Side-chain recognition between a minibinder and a phage protein

The target was a phage protein from Coprobacillaceae, possibly a single domain of it. Its site combined helical surfaces with an adjoining strand and loop. The binder was an 89-residue helical miniprotein. All structures and outcomes described here were computed from models, and none was measured.

Target sequence: MELTINNQVYEFKAGIGFLRDANKRIQQKIEGTDRVKDVGLQYLIAGIIDGEIEDLIDTLDLMNKGCAPRLTKKQIENYIEEVEDIDKLFDEVLGFLKNANVSKRITKDLLRRVEEARKNQ

Starting binder: DLSEEDVRRLRSAAKELLEEIRAFAARRRRRRRRRSRRDGREIARFQRRMRRLKRRAAEYFSNGALNLREYIGFLYLFDSMERYLYAVR

In silico complex, binder last:
Amino acid sequence: MELTINNQVYEFKAGIGFLRDANKRIQQKIEGTDRVKDVGLQYLIAGIIDGEIEDLIDTLDLMNKGCAPRLTKKQIENYIEEVEDIDKLFDEVLGFLKNANVSKRITKDLLRRVEEARKNQ
Amino acid sequence: DLSEEDVRRLRSAAKELLEEIRAFAARRRRRRRRRSRRDGREIARFQRRMRRLKRRAAEYFSNGALNLREYIGFLYLFDSMERYLYAVR
Repeated sequence: MELTINNQVYEFKAGIGFLRDANKRIQQKIEGTDRVKDVGLQYLIAGIIDGEIEDLIDTLDLMNKGCAPRLTKKQIENYIEEVEDIDKLFDEVLGFLKNANVSKRITKDLLRRVEEARKNQ
Repeated sequence: DLSEEDVRRLRSAAKELLEEIRAFAARRRRRRRRRSRRDGREIARFQRRMRRLKRRAAEYFSNGALNLREYIGFLYLFDSMERYLYAVR
């Protein structure tokens, strides 16, 4: 995925590095053991689906972390404040996560849950 | 206006149930005895309470009182309860 920010192209990747970094953000202890379950990616994608700006910032930051040129979080924040269509940006990020091997199963499962809830309305 | 209070009450009830189940599991582990009929009935009561809370969480998500991130949090609490109940069966 690519974005043009201040006339410069920046690259975003949803690879294994992204998976690991996202999952380290939130760990859920497996009750009754010393083990933890890495749930950070699931919560991050849920935030994207919910339209949470902070999760959008963190997702873009983590996806750019292994790419050149490198963005700072401040640069991403400024971009989001000025972007013409924030809803389109959320849709682009969500579509990217839906097709990436490391995130597509989680993304599709979460979207299915949302669709099921909306149909019962 | 399905209020923040309703969601807060549901979260408290789920956390309280988890603590009760955890305490039950600890008592059984400490005693090192096999499952009794009384233990079986108590496990069944925990399971019924958990199912009721699961239904309420799903209802609140369906009607928009919970967003997806909040709903996932409840699913993890219920998964924790199930792990403890499985360990004592």

The binder's third helix initially ran across the site, from the target's Ala46, Ile49 and Asp50, past Tyr43, to the loop carrying Glu31. Its second helix met the target's helix around Val114 and Ala117, and Arg22 on its first helix formed a salt bridge with the target's Glu31. Each variant was made from the running best and compared with it.

Y84L replaced a third-helix tyrosine that packed against and hydrogen-bonded to the target's Glu31 and Gly32. With it adopted, the target was predicted to be held far more tightly, and it became the running best. Leucine kept only the packing on Glu31, while the binder's Tyr76 gained a hydrogen bond to the backbone of target Lys29. A smaller side chain may have let the helix settle against the loop.

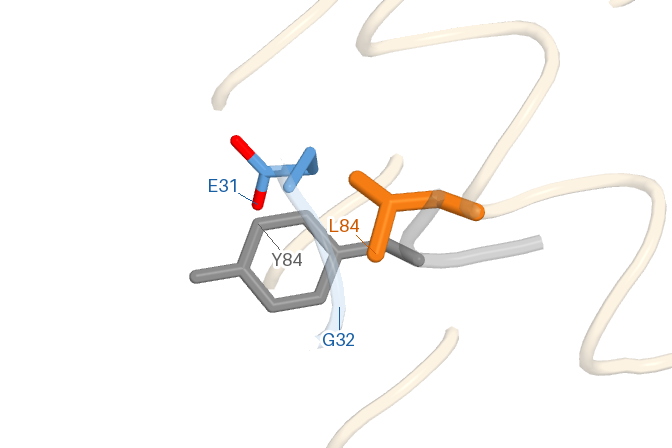
Y84L is shown beside Glu31 and Gly32, with the old side chain gray, the new one orange and target residues blue. In every panel, a dashed line is a polar contact in that particular model; only those that persist from model to model count as bonds in the text.

S80N changed a serine one turn away that also rested on the target's Glu31. The variant was expected to bind more weakly than the running best. Asparagine kept that contact, but the binder's Arg83 lost its own with Glu31, perhaps through crowding.

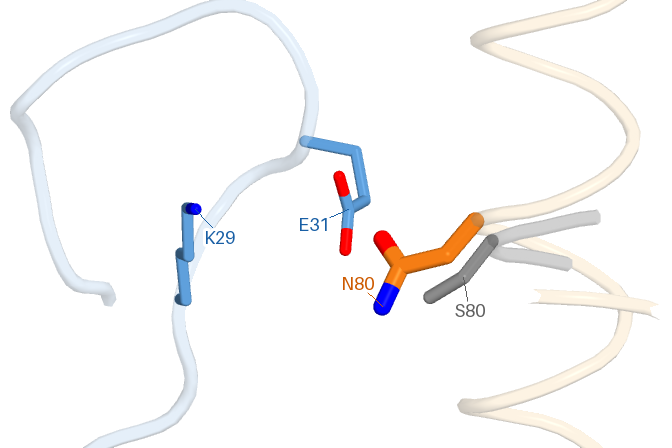
S80N is shown with target Lys29 and Glu31.

F61Y added a hydroxyl to the second-helix ring lying on the target's Val114 and Ala117. Introduced into this binder, it was a large setback for predicted binding. The ring kept both partners, but the binder lost the Arg22 salt bridge and its Asn67 left target Asp50. Accommodating a polar group at this nonpolar patch may have disturbed the wider fit.

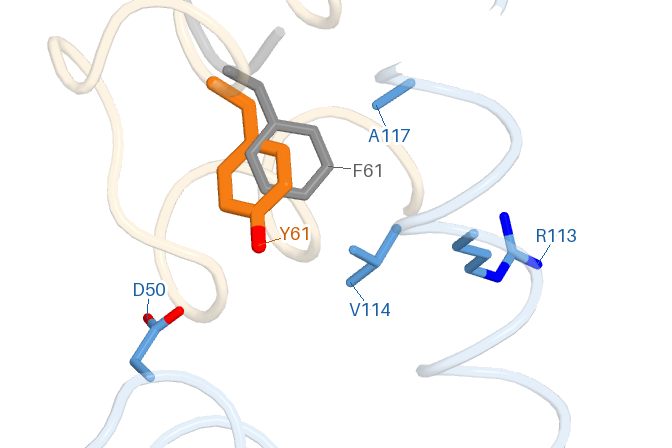
F61Y is shown with target Asp50, Arg113, Val114 and Ala117.

S62Y replaced the neighbouring serine, which hydrogen-bonded to the backbone of target Ala117. With this edit, the model had the target held more weakly. Tyrosine packed on Ala117 without that bond, and its bulk probably suited the position poorly.

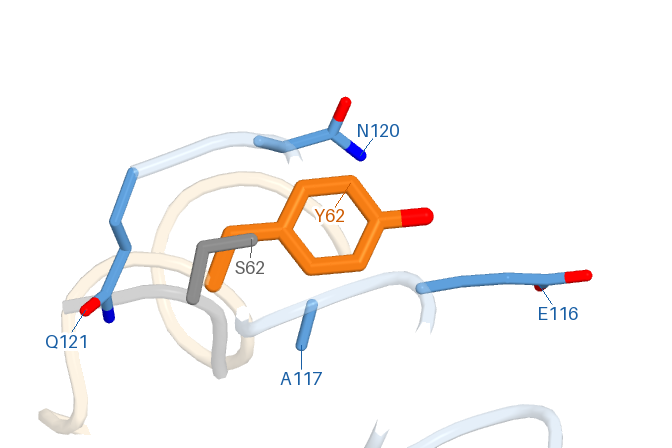
S62Y is shown with target Glu116, Ala117, Asn120 and Gln121.

L75M altered a third-helix leucine resting against the target's Arg113. The variant showed predicted binding on par with the running best, and leucine stayed. Methionine made the same contact, as might be expected of a flexible, nonpolar chain of similar size.

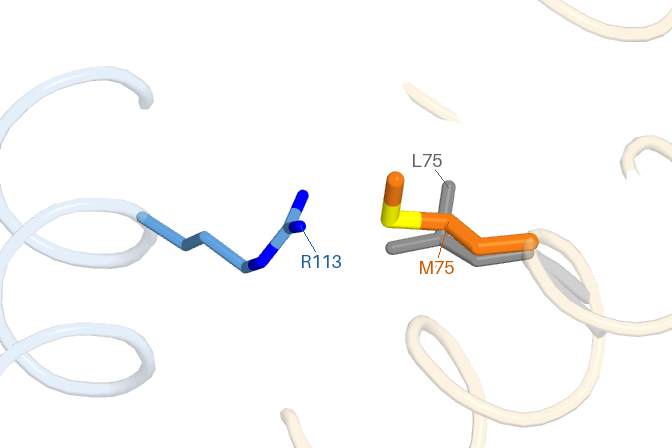
L75M is shown with target Arg113.

L84R put a positive charge in place of the leucine on the target's Glu31. In this binder it was computed to be a major setback. Arginine packed on Glu31 and formed a salt bridge with it. Exposed ion pairs often repay little of the cost of shedding water, and this glutamate already had a partner in the binder's Arg22.

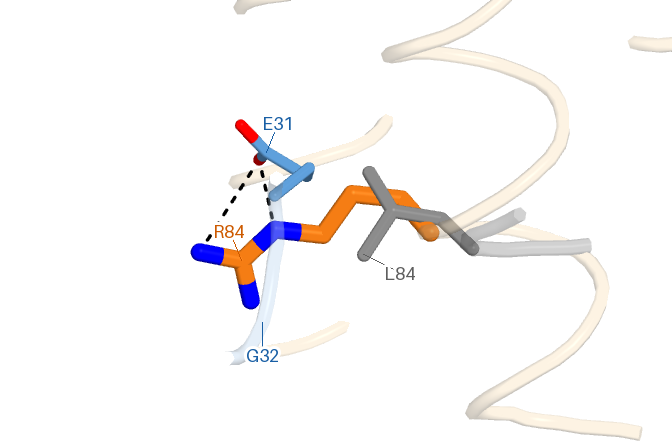
L84R is shown with target Glu31 and Gly32.

S62A removed the hydroxyl that bonded to the backbone of target Ala117. Had it been adopted, the target would have been held about equally tightly, by prediction, and serine was retained. Alanine simply packed on Ala117. The hydrogen bond therefore seemed dispensable, which pointed to size as the trouble with tyrosine.

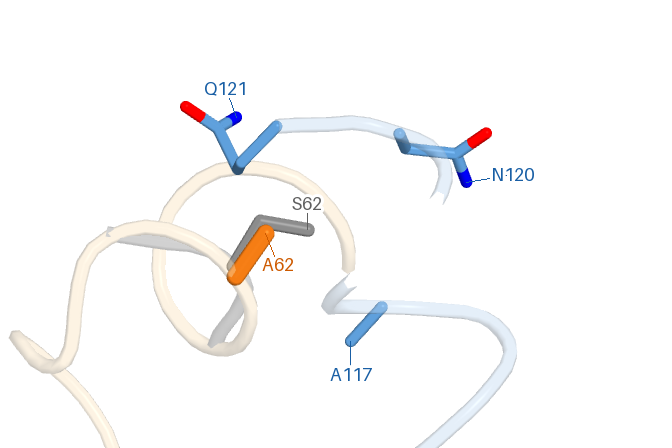
S62A is shown with target Ala117, Asn120 and Gln121.

L75Y exchanged the leucine on the target's Arg113 for a phenolic ring. The variant was predicted to bind more weakly than the running best. Tyrosine only grazed Arg113, and the adjacent binder residue, Tyr76, traded its bond to the target's Lys29 backbone for one to Gln42. The rigid ring may have nudged its neighbour out of place.

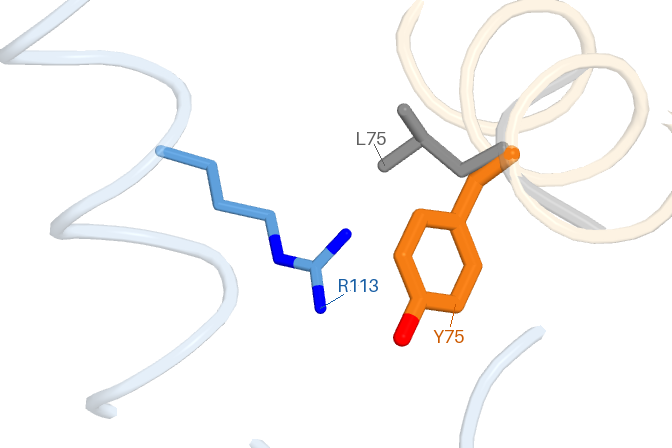
L75Y is shown with target Arg113.

Y76L replaced that neighbour, which packed on target Gln28 and bonded to the Lys29 backbone. Once introduced, it was a large setback for modelled binding. Leucine touched the target's Gln28, Val39 and Tyr43 and bonded to Gln28 through its own backbone, but had no hydroxyl to offer Lys29. Tyrosine's reach and polar tip probably both mattered.

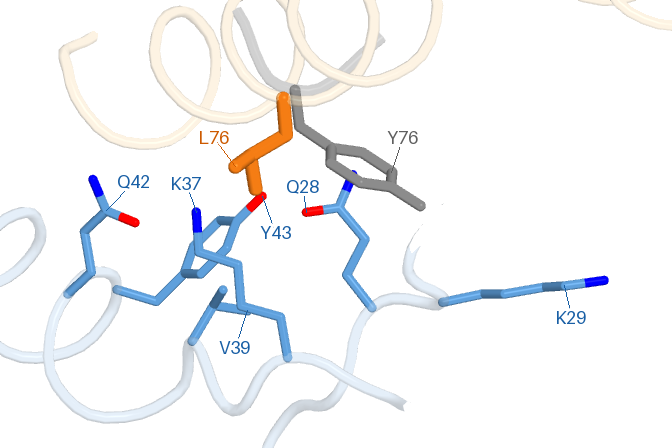
Y76L is shown with target Gln28, Lys29, Lys37, Val39, Gln42 and Tyr43.

L84D substituted a short acid for the leucine against the target's Glu31. With it in place, the target was expected to be held far more weakly. Aspartate found no stable contact, the binder shifted on the target, and the Arg22 salt bridge was lost. Repulsion between the carboxylates was a likely cause.

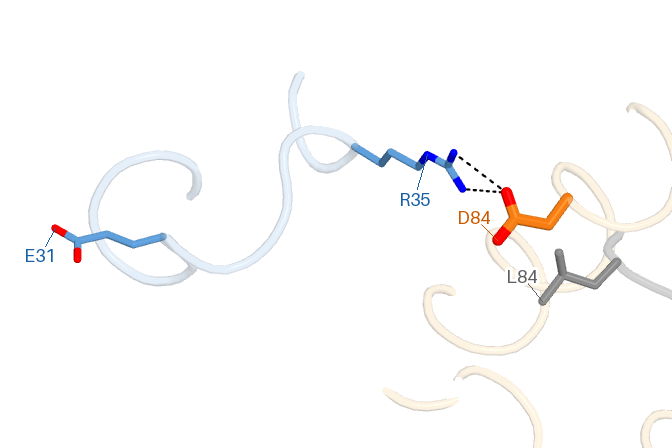
L84D is shown with target Glu31 and Arg35.

L68F enlarged a third-helix leucine nestled among the target's Ala46, Ile49, Leu110 and Val114. The variant showed weaker computed binding than the running best. Phenylalanine kept these contacts and reached target Arg113, while the binder's Arg22 came near the like charge of target Lys29. The hydrophobic pocket was probably already well filled by leucine.

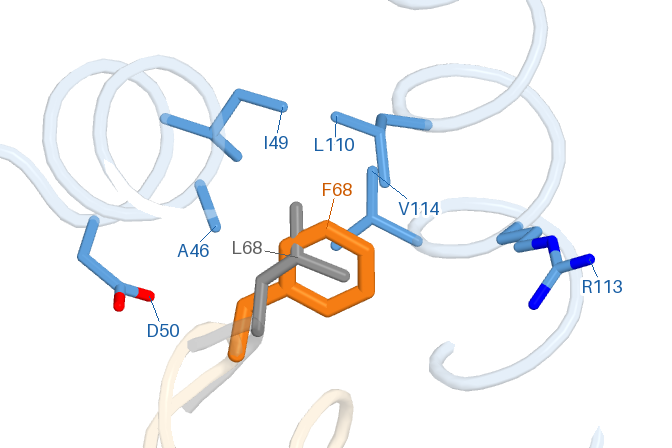
L68F is shown with target Ala46, Ile49, Asp50, Leu110, Arg113 and Val114.

L84I swapped the leucine on the target's Glu31 for its isomer. In this binder the edit was neutral for predicted binding, and leucine remained. Isoleucine packed in the same way, suggesting that the position called for a medium-sized aliphatic group in preference to a ring or either charge.

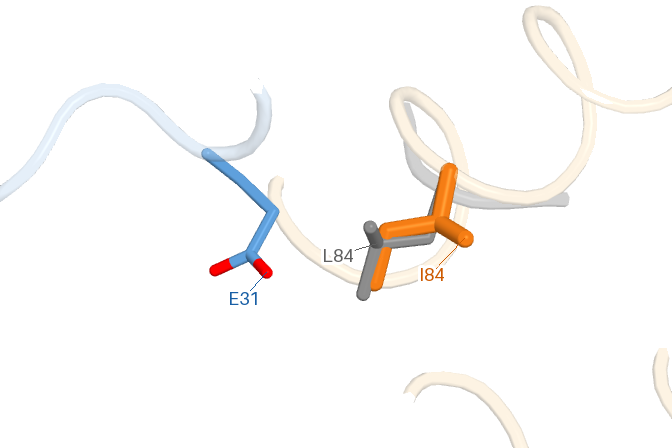
L84I is shown with target Glu31.

F61V shortened the side chain covering the target's Val114 and Ala117. Had it been adopted, the predicted hold on the target would have been far weaker. Valine lost Val114 and hardly reached Ala117. Taken with the tyrosine result, this implied a need for a large and wholly nonpolar group.

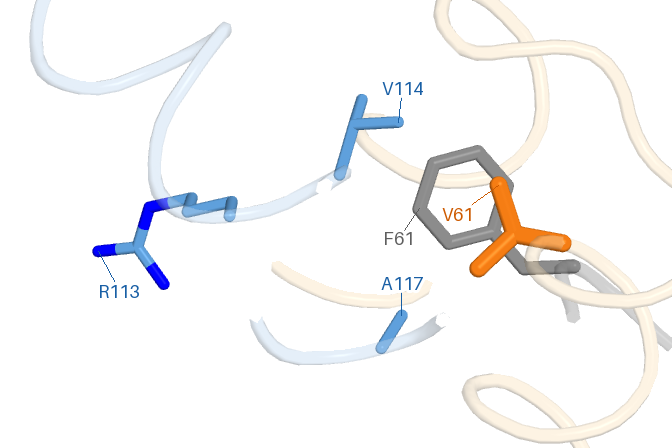
F61V is shown with target Arg113, Val114 and Ala117.

L75W placed an indole where leucine met the target's Arg113. The variant was expected to bind more weakly than the running best. Tryptophan touched both Arg113 and Leu110 on the target, but the binder's Tyr76 again lost its bond to Lys29. The added packing apparently did not compensate.

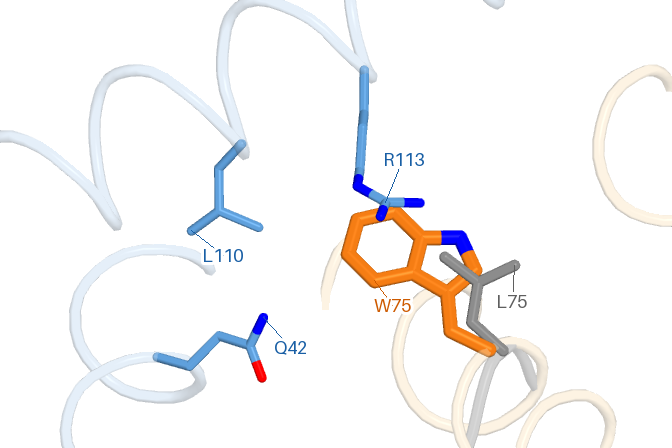
L75W is shown with target Gln42, Leu110 and Arg113.

L75F put a plain phenyl ring in place of the same leucine on target Arg113. Introduced here, it was a severe setback for predicted binding. The Arg113 contact survived, but the binder's Tyr76 switched from target Lys29 to Gln42. Every ring tried here broke the Lys29 bond, whereas methionine preserved it, although the contacts did not explain why phenylalanine fared worst.

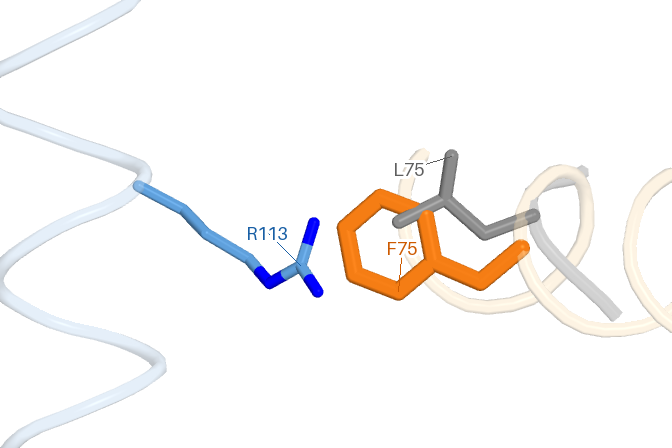
L75F is shown with target Arg113.

I72L moved the branch point of a third-helix side chain lying on the target's Gln42 and Tyr43. With it adopted, the target was modelled as held more tightly, and the variant became the running best. Leucine kept both contacts, added target Leu110 and bonded to Tyr43 through its backbone. Isoleucine had also reached Leu110 in several lower-ranked variants, so leucine's shape and greater helix preference may have mattered more than that contact alone.

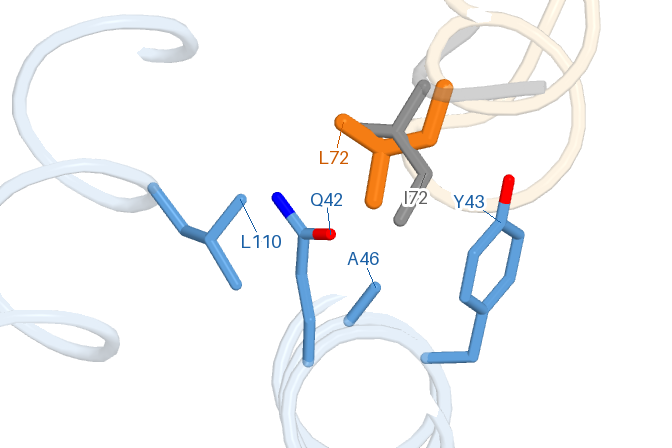
I72L is shown with target Gln42, Tyr43, Ala46 and Leu110.

N63S, R69A and G73T were made together. The binder's Asn63, on the second helix, had brushed target Gln121. On the third, Arg69 had packed on target Tyr43 and paired with Asp55, and Gly73 had grazed Tyr43. The variant showed stronger predicted binding and became the running best. Ser63 remained marginal, Ala69 kept only a backbone bond to target Asp50, and Thr73 bonded to Tyr43 through both backbone and side chain, while Leu72 lost its bond there. Threonine may have used room vacated by arginine, but no edit could be credited individually.

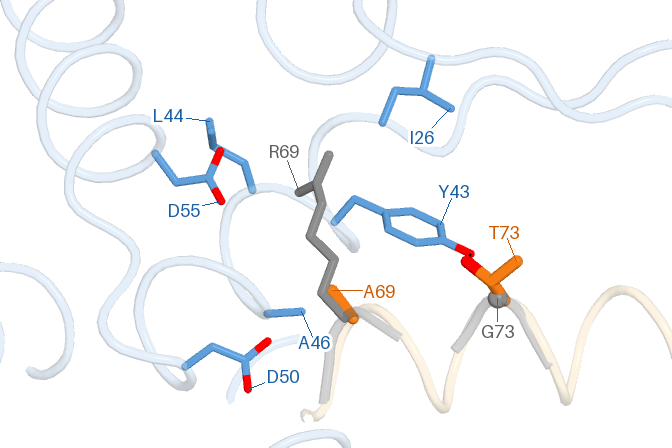
R69A and G73T are shown with target Ile26, Tyr43, Leu44, Ala46, Asp50 and Asp55.

R22W, N67Y and R83E also came as a set. The binder's Arg22 had paired with target Glu31, its loop residue Asn67 had rested on Asp50, and its Arg83 had packed on Ile30 and Glu31. Together the edits were a large setback for computed binding. Trp22 scarcely touched target Gly32, Tyr67 stayed on Asp50, and Glu83 kept Ile30 and formed a salt bridge with Arg35. The binder's Tyr76 also lost its Lys29 bond. Removing the positive charges around Glu31 was a plausible cause, though the edits were not separated.

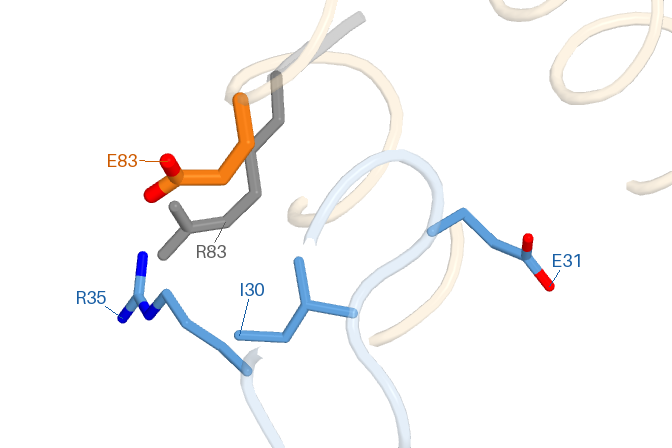
R83E is shown with target Ile30, Glu31 and Arg35.

S62A was tried again in the updated binder, where serine packed on target Ala117 and bonded to its backbone. With this edit the target was predicted to be held about as tightly, and serine stayed. Alanine gave up those contacts and made a backbone bond to target Gln121, again suggesting that either small residue would serve.

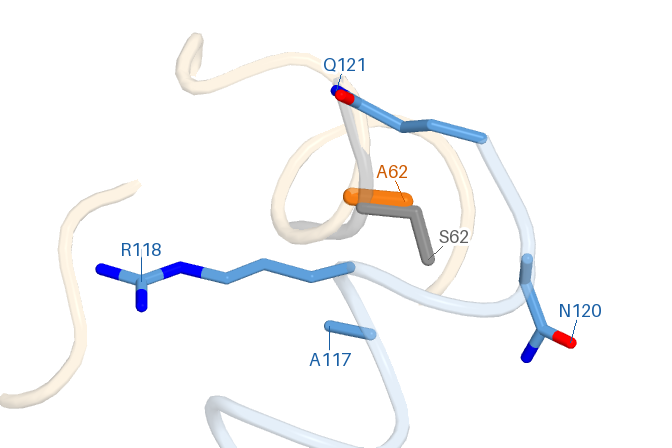
S62A is shown with target Ala117, Arg118, Asn120 and Gln121.

The best design overall carried N63S, R69A, I72L, G73T and Y84L. Its interface was modelled with confidence, and its predicted binding far exceeded that of the starting binder.

Final binder: DLSEEDVRRLRSAAKELLEEIRAFAARRRRRRRRRSRRDGREIARFQRRMRRLKRRAAEYFSSGALNLAEYLTFLYLFDSMERLLYAVR

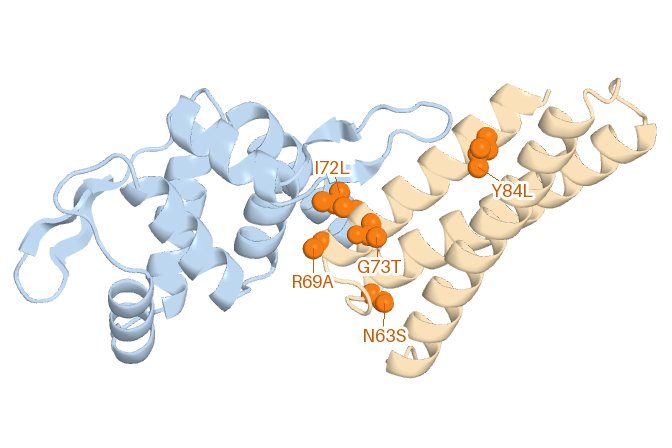
The final complex is shown with the target pale blue, the binder pale orange and the side chains that differ from the start as orange spheres.

The predictions favored a closely fitted nonpolar core on the binder: Phe61 over the target's Val114 and Ala117, Leu68 in the pocket by Ala46 and Ile49, and Leu72 between Tyr43 and Leu110. They also favored Tyr76, placed to bond with the target's Lys29 backbone, and leucine or methionine beside it at position 75. Near target Glu31, they preferred leucine or isoleucine at binder position 84 and serine at 80. Serine or alanine sufficed at 62. Ser63, Ala69 and Thr73 were supported only as a group, as was keeping Arg22, Asn67 and Arg83.

The predictions disfavored rings at binder positions 62, 68 and 75, tyrosine or either charge at 84, asparagine at 80, leucine at 76, and a hydroxyl or a short side chain at 61. Across this site, side chains of fitting size and shape generally did better in the models than those that merely added a contact or a salt bridge.